User: The target is the crossover junction endodeoxyribonuclease RuvC from Chloroflexus aggregans.

Target sequence: MRALGIDPGTATMGWGVVERDGGVLRLVDVGALTTPAGMPQPERLLQLYNGLRAIIERLQPDTAAVEELFFGKNVNTALTVGQARGVALLALAQAGIPVYEYKPTAVKQAVAGYGGADKRQMQEMVRLTLGLATVPRPDDAADALAIAICHAYTAPTLQRFGVS

Starting nanobody, numbered sequentially rather than by an antibody scheme: EVQLVESGGGLVQPGGSLRLSCAASGFSFGLFGMSWVRQAPGKGLEWIGRIFVLGSTKYNPSLKSLVTISRDNSKNTLYLQMNSLRAEDTATYYCARGSTGIPKKPSIKAYFSYWGQGTTVTVSS

The predicted pose of the binder on its target:
Amino acid sequence: MRALGIDPGTATMGWGVVERDGGVLRLVDVGALTTPAGMPQPERLLQLYNGLRAIIERLQPDTAAVEELFFGKNVNTALTVGQARGVALLALAQAGIPVYEYKPTAVKQAVAGYGGADKRQMQEMVRLTLGLATVPRPDDAADALAIAICHAYTAPTLQRFGVS
Amino acid sequence: EVQLVESGGGLVQPGGSLRLSCAASGFSFGLFGMSWVRQAPGKGLEWIGRIFVLGSTKYNPSLKSLVTISRDNSKNTLYLQMNSLRAEDTATYYCARGSTGIPKKPSIKAYFSYWGQGTTVTVSS
């Protein structure tokens, strides 16, 4: 079972793909899609969409996850995240890949065993869980991997995809 | 209304080949990834493979050498080519489209929202 995690943002969209085989997780690939700050917003969103669509084709995830969108005090940040998140949902819907949502505390609980884990603790647990030499960069990529790990642990076993 | 109609099933001898078709209507076929699934008599569902929007494919590892999935977007048709068929490949074969919703809980139904009626393949001497 191959799970894609996405940390949406217009300037930077983090993505990470992990594969679960019999309770063992491994990194498939990780990265970030970036767009220039001076680019008009519609073109930035198109660039994110095209980039994510190509990642989906190349890495062929079975399922995907995002964090639940929570509206805090920063309206501009919420709008920008919402637009990038919509682009990700569109690309996944076209691919026929089911998308799941997780609360930030659920991601922390699954990855670090503690719902109050800070960013450094989360990044170190991502590194250890996947057997990596260094913490993935940028931070958005590490955050996306945390979401992917959470989903890979939480999703039911996909025996109908030929995983015995 | 989304409709998926499989055809091309029938009786085939062991070692033979067969090409199944799935006619799609009621949606923009070229914008969606599509899958094949089968169910042998008395068995559960077995996923065969998927073709993505840009044409790449992913197969069940146990079937990868036996099957090829293709699509013709101009005809709204999905294909399954099967080769070197054996008696254990006797099954009802379905085409399916994956879910477009965001389910609140992970479920098997989250992977496939639309199914055809199936076409039966019998591999026998």

Every structure and outcome here is a computed prediction, with nothing measured in a lab.

What does Ile108Pro in the binder's CDR3 do?

Reply: Ile108 has no known partners, because the starting design cannot be placed reliably on the target. The swap reduces predicted binding. The variant's placement is also uncertain, so no contacts explain the loss, and the starting design remains the current lead.

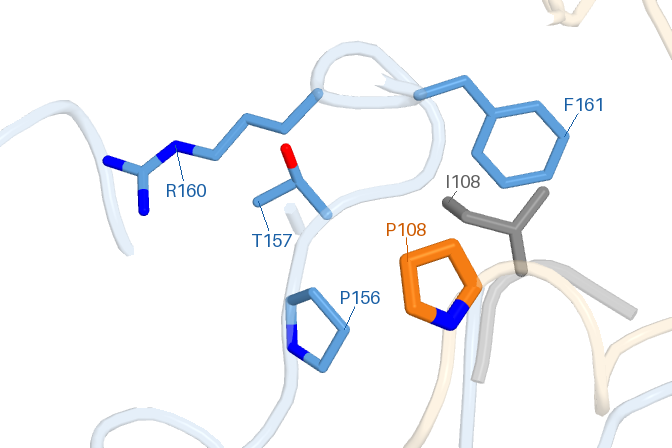
Ile108Pro, with the old side chain in gray, the new one in orange, and target Pro156, Thr157, Arg160 and Phe161 in blue. Throughout, dashed lines are the polar contacts of just the one model drawn; some don't hold up in repeat predictions, and the text doesn't count them.

User: What about Gly30Ser and Gly33Ala in CDR1, Phe52Trp in CDR2 and Lys105Glu in CDR3?

Reply: None of the old residues has a defined contact. The set is computed to be unfavorable and is dropped. It adds bulk and reverses a charge, but without a dependable pose neither change can be blamed.

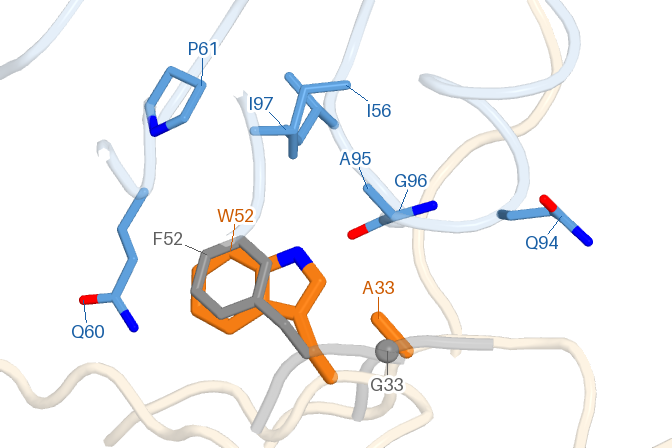
Phe52Trp and Gly33Ala, with target Ile56, Gln60, Gln94 and Ala95.

User: And Pro103Tyr alone, in CDR3?

Reply: Pro103 likewise has no assignable partner. Predicted binding is essentially unchanged, so the current lead stays. An aromatic side chain here is not enough to settle the nanobody on a site.

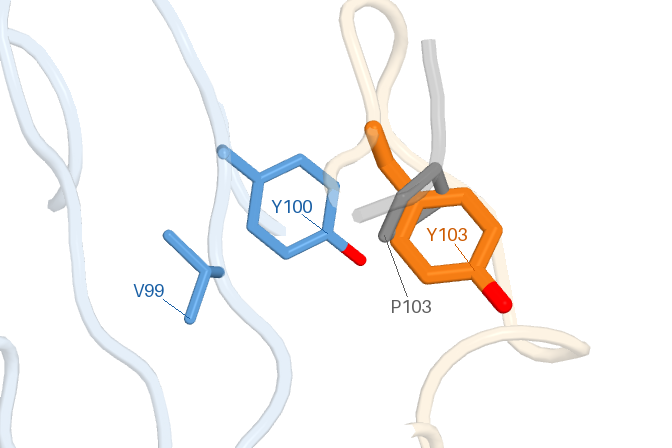
Pro103Tyr, with target Val99 and Tyr100.

User: How does Leu31Asp in CDR1 fare with Ser107Asp, Ile108Leu and Tyr111Gly in CDR3?

Reply: The old residues' contacts are again unknown. Predicted binding is reduced, and the swaps are discarded. This variant also lacks a reliable pose, leaving the cause open.

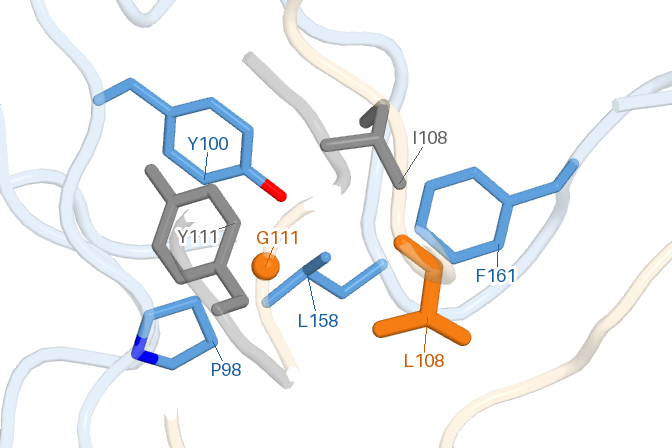
Tyr111Gly and Ile108Leu, with the old binder laid onto the new pose beside target Pro98, Tyr100, Leu158 and Phe161.

User: What if CDR3 takes Ser99Thr, Pro103Tyr, Ile108Pro and Lys109Arg together?

Reply: These positions start without defined contacts. The combination is computed to be favorable and becomes the current lead, now with a credible pose. Binder Tyr103 lies against target Pro98 and Tyr100, and its backbone hydrogen-bonds to the backbones of target Val99 and Glu101. Binder Thr99 meets target Pro98, binder Pro108 rests on target Pro156 and Phe161, and Arg109 finds no lasting partner.

CDR3 appears to pair with the edge of a target strand, which tyrosine may allow because it has the backbone NH that proline lacks. Yet Pro103Tyr alone is neutral and Ile108Pro alone is unfavorable, so no single swap can take the credit.

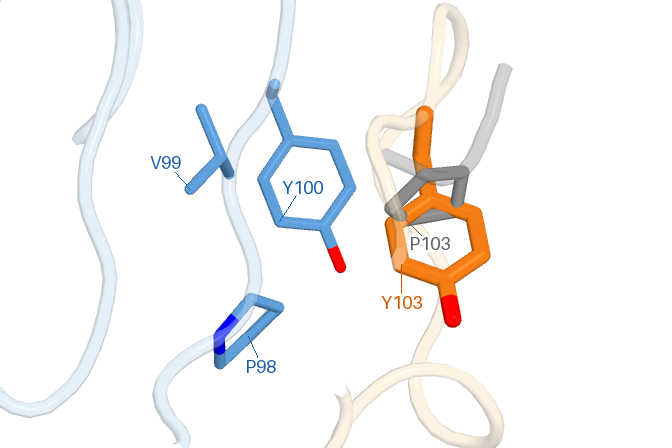
Pro103Tyr, with target Pro98, Val99 and Tyr100.

User: From there, what do Gly101Arg and Ala110Gly in CDR3 do?

Reply: Binder Gly101 only grazes target Val99, and Ala110 brushes target Pro98 and Tyr100. Predicted binding is improved, and both swaps are kept.

Arg101 still only grazes Val99, and Gly110 has no persistent contact. Elsewhere, binder Trp47, Ile102 and Tyr111 gain packing against target Phe161, Val99 and Gln159, respectively. In the binder's framework, Leu45 loses a backbone hydrogen bond to target Phe161, Glu46 loses a salt bridge to target Arg160, and Trp47 leaves target Leu158. The benefit may come indirectly, from a reseating of the loop.

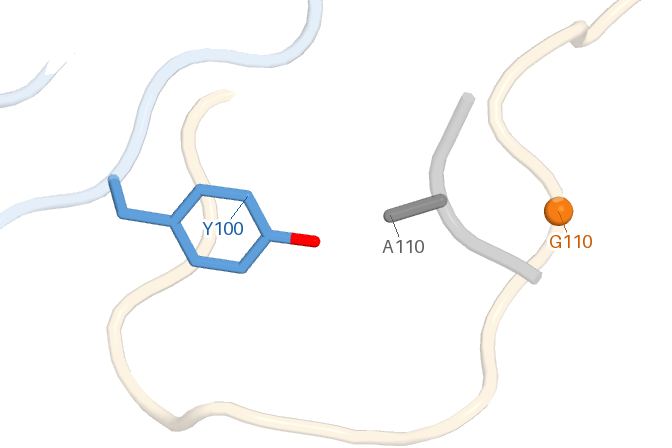
Ala110Gly, with target Tyr100.

User: What about Phe32His in CDR1 with Ile102Phe, Lys104Arg and Tyr111Asn in CDR3?

Reply: In the current lead, Phe32 lightly touches target Ala93 and Gln94, while Ile102 sits against target Leu89, Val99 and Glu101. Lys104 forms salt bridges with target Glu68 and Glu101, and Tyr111 spans target Pro98, Leu158, Gln159 and Arg160. The variant has reduced predicted binding and is set aside.

His32 skims only Gln94, Phe102 adds target Val66, Arg104 keeps only the Glu101 bridge, and Asn111 trades the tyrosine's partners for target Gly162. Binder Thr100 also leaves target Ala93. Lost packing and charge pairing could both contribute, but their effects cannot be separated.

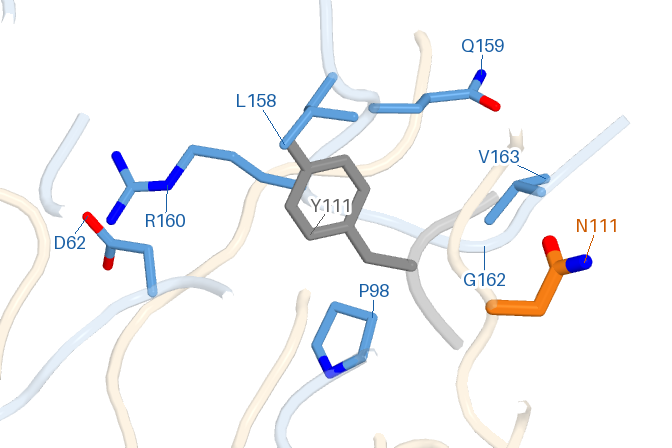
Tyr111Asn, with target Pro98, Leu158, Gln159, Arg160 and Gly162.

User: What happens with Lys58Met in CDR2?

Reply: Binder Lys58 lies along target Gln60, hydrogen-bonds to its backbone and forms a salt bridge with target Asp62. The swap is computed to be strongly unfavorable, so lysine stays. The nanobody can no longer be placed with confidence. Methionine has a similar reach but neither the charge nor the hydrogen-bond donor, which suggests that lysine's amino group anchors the interface.

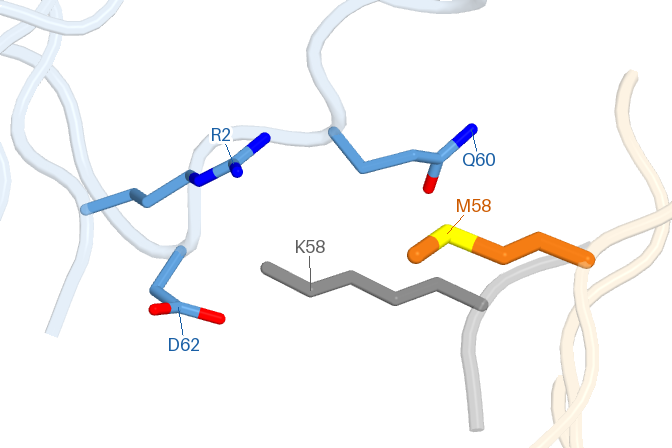
Lys58Met, with target Arg2, Gln60 and Asp62.

User: And Phe32Tyr in CDR1 with Thr99Ser, Lys105Tyr and Pro108Ile in CDR3?

Reply: Binder Thr99 rests on target Pro98. The others make only glancing contact: Phe32 with target Ala93 and Gln94, Lys105 with target Tyr100, and Pro108 now with target Leu158. Predicted binding is reduced, and the current lead stands.

Tyr32 behaves much like phenylalanine, Tyr105 reaches target Lys103, and Ile108 meets target Tyr100 and Pro156. Ser99 gives up Pro98 and just brushes target Gly96 and Ile97. Binder Arg50 gains hydrogen bonds to the target backbone at Ala95 and Gly96, while binder Tyr111 loses target Gln159 and Arg160. Threonine's missing methyl group may matter, though this variant does not isolate it.

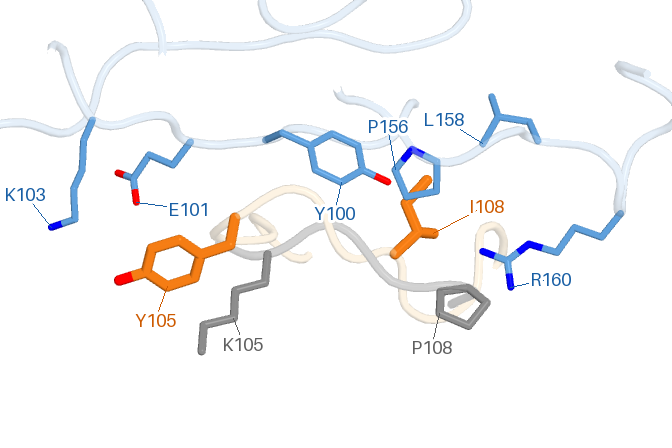
Pro108Ile and Lys105Tyr, with the old binder laid onto the new pose beside target Tyr100, Lys103, Pro156 and Leu158.

User: What does Tyr111Ala in CDR3 do by itself?

Reply: The tyrosine covers target Pro98, Leu158, Gln159 and Arg160. Predicted binding is about unchanged, and the swap is not adopted. Ala111 retains only Arg160, and binder Ile102 leaves target Glu101, but the backbone of binder Phe112 gains hydrogen bonds to target Ser164. Either those bonds compensate, or the ring contributes less than its contacts suggest.

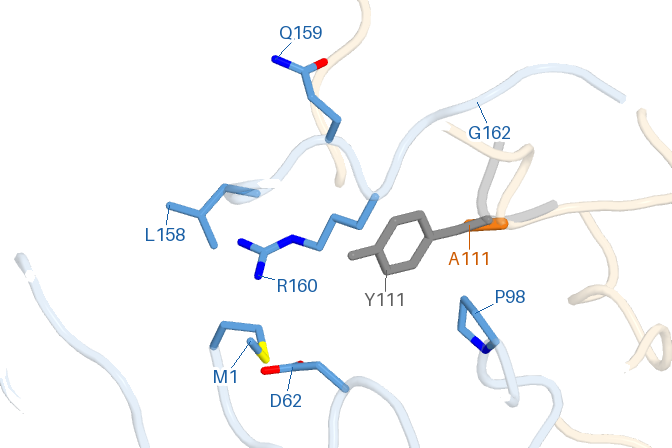
Tyr111Ala, with target Pro98, Leu158, Gln159 and Arg160.

User: And Leu31Asp by itself, in CDR1?

Reply: Binder Leu31 makes only marginal contact with target Gln94. Predicted binding is greatly improved, making this the current lead. Asp31 touches Gln94 just as lightly, so the contacts do not explain the gain. Aspartate may suit a partly exposed rim better than greasy leucine. The same swap appears in an earlier unfavorable variant, but with other swaps and on a different background.

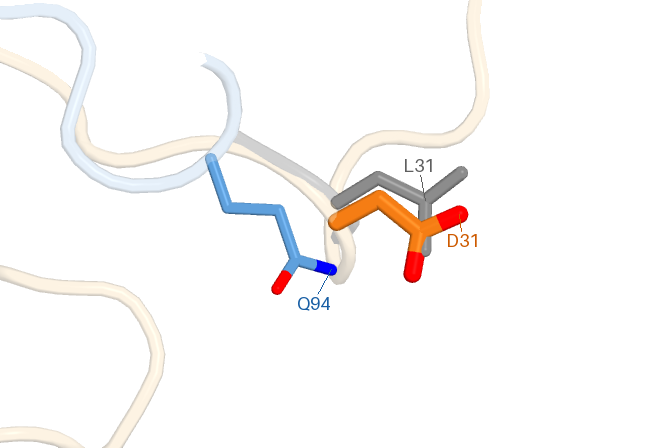
Leu31Asp, with target Gln94.

User: How about Lys104Arg alone, in CDR3?

Reply: In the current lead, Lys104 scarcely reaches target Glu101. The swap is computed to be roughly neutral, so lysine remains. Arg104 presses against Glu101 and forms a salt bridge with it. Meanwhile, binder Val37 and Leu45 shift from target Phe161 to Ser164, Pro106 gains target Leu158, and Trp47 loses target Arg160. The bridge may do little more than repay the cost of taking water away from its charges.

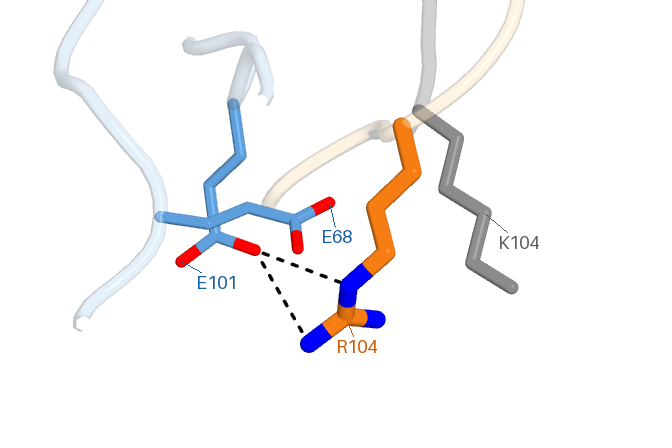
Lys104Arg, with target Glu68 and Glu101.

User: What about Phe32Tyr in CDR1, Leu54Tyr in CDR2, and Tyr103Leu and Tyr111Ala in CDR3?

Reply: Binder Phe32 skims target Ala93 and Gln94. Leu54 lies against target Arg53 and Glu57, its backbone bonding to the latter. Tyr103 pairs with the target backbone at Val99 and Glu101 and leans on target Tyr100, while Tyr111 covers target Pro98 and Leu158 through Arg160. Predicted binding is sharply reduced, and nothing is carried forward.

No trustworthy pose remains. Since Tyr111Ala alone is tolerated in an earlier lead, suspicion falls on the lost ring at 103 or the added bulk at 54, though neither is isolated and Phe32Tyr could contribute.

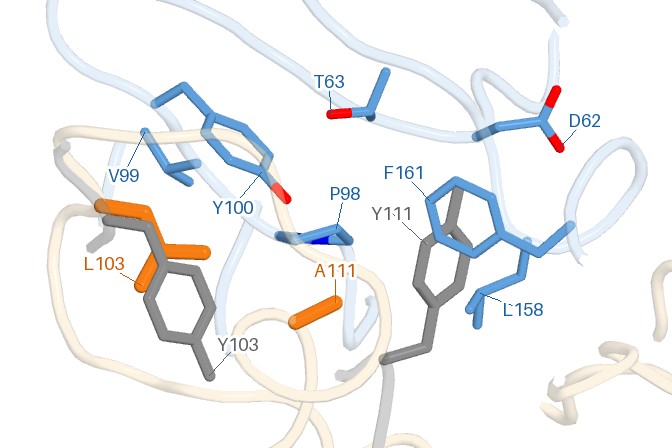
Tyr111Ala and Tyr103Leu, with target Pro98, Val99, Tyr100 and Leu158.

User: What does Val53Pro in CDR2 do?

Reply: Binder Val53 sits against target Gln94, and its backbone hydrogen-bonds to target Glu57. The swap is computed to be favorable and joins the current lead. Pro53 gives up that bond but nestles against both Gln94 and target Ala95. Binder Leu45 moves from target Phe161 to Val163, Val37 also leaves Phe161, and Trp47 leaves target Arg160. Proline's rigid ring may hold CDR2 in a shape that fits the target's helices.

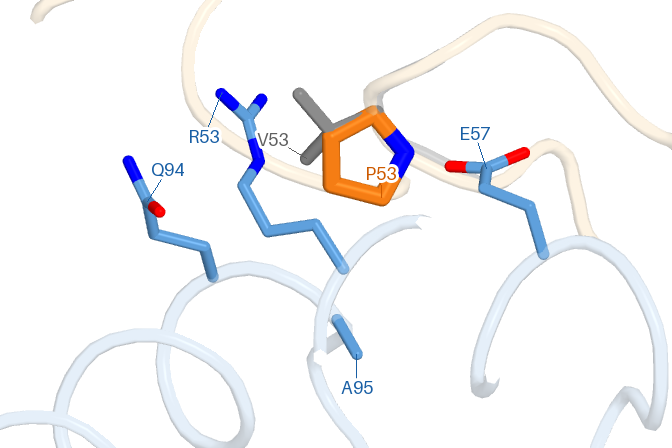
Val53Pro, with target Arg53, Glu57, Gln94 and Ala95.

User: And Thr99Lys in CDR3?

Reply: Binder Thr99 is tucked against target Pro98. Predicted binding is greatly reduced, so threonine is retained. Lys99 finds no stable partner, and binder Leu45, Phe52 and Ser56 lose their packing against target Val163, Ala95 and Glu57, respectively. New contacts, including binder Tyr103 with target Pro98, do not make up the difference. A long, charged side chain probably fits poorly beside this nonpolar ring and disturbs the wider interface.

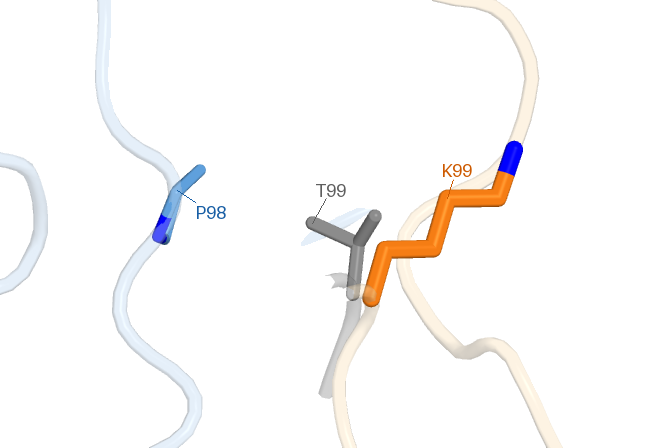
Thr99Lys, with target Pro98.

User: Which design comes out best overall?

Reply: It is the lead reached with Val53Pro, which also carries Leu31Asp, Ser99Thr, Gly101Arg, Pro103Tyr, Ile108Pro, Lys109Arg and Ala110Gly. Its predicted binding is greatly improved over the start, and its interface is modelled with confidence.

Final sequence: EVQLVESGGGLVQPGGSLRLSCAASGFSFGDFGMSWVRQAPGKGLEWIGRIFPLGSTKYNPSLKSLVTISRDNSKNTLYLQMNSLRAEDTATYYCARGTTRIYKKPSPRGYFSYWGQGTTVTVSS

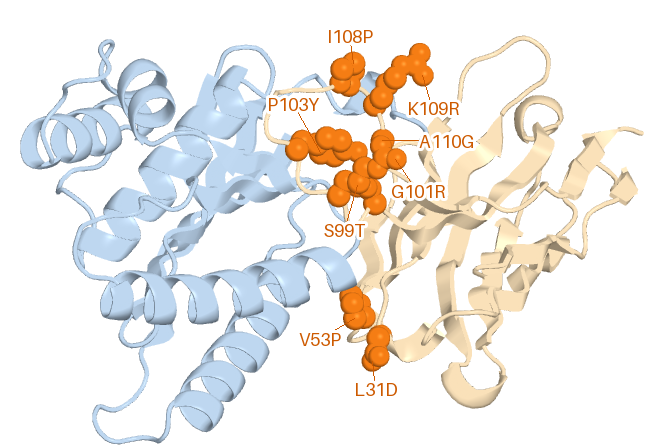
The whole final complex, with the target in pale blue, the binder in pale orange and side chains that differ from the start as orange spheres.

User: What does this target want from a binder?

Reply: The predictions favor a CDR3 whose backbone pairs with target Val99 and Glu101. In the best design, binder Tyr103 does this while its ring meets target Tyr100, hydrophobic Ile102 covers target Leu89 and Val99, and compact Thr99 sits on target Pro98. Support for the side chains at 102 and 103 comes from contacts and combined swaps, so it is less direct.

In CDR2, they favor positively charged Lys58 facing target Gln60 and Asp62, and rigid Pro53 against target Gln94 and Ala95. Binder Phe52 and Leu54 add nonpolar packing, while the backbone from Leu54 to Ser56 hydrogen-bonds to target Glu57. In CDR1, which ends up bonding through its backbone to target Gln94, they prefer aspartate to leucine at 31.

The predictions argue most clearly against removing the charge at binder position 58 or placing lysine at 99. More contact does not always help: neither the large ring at 111 nor an added salt bridge at 104 makes much difference to predicted binding.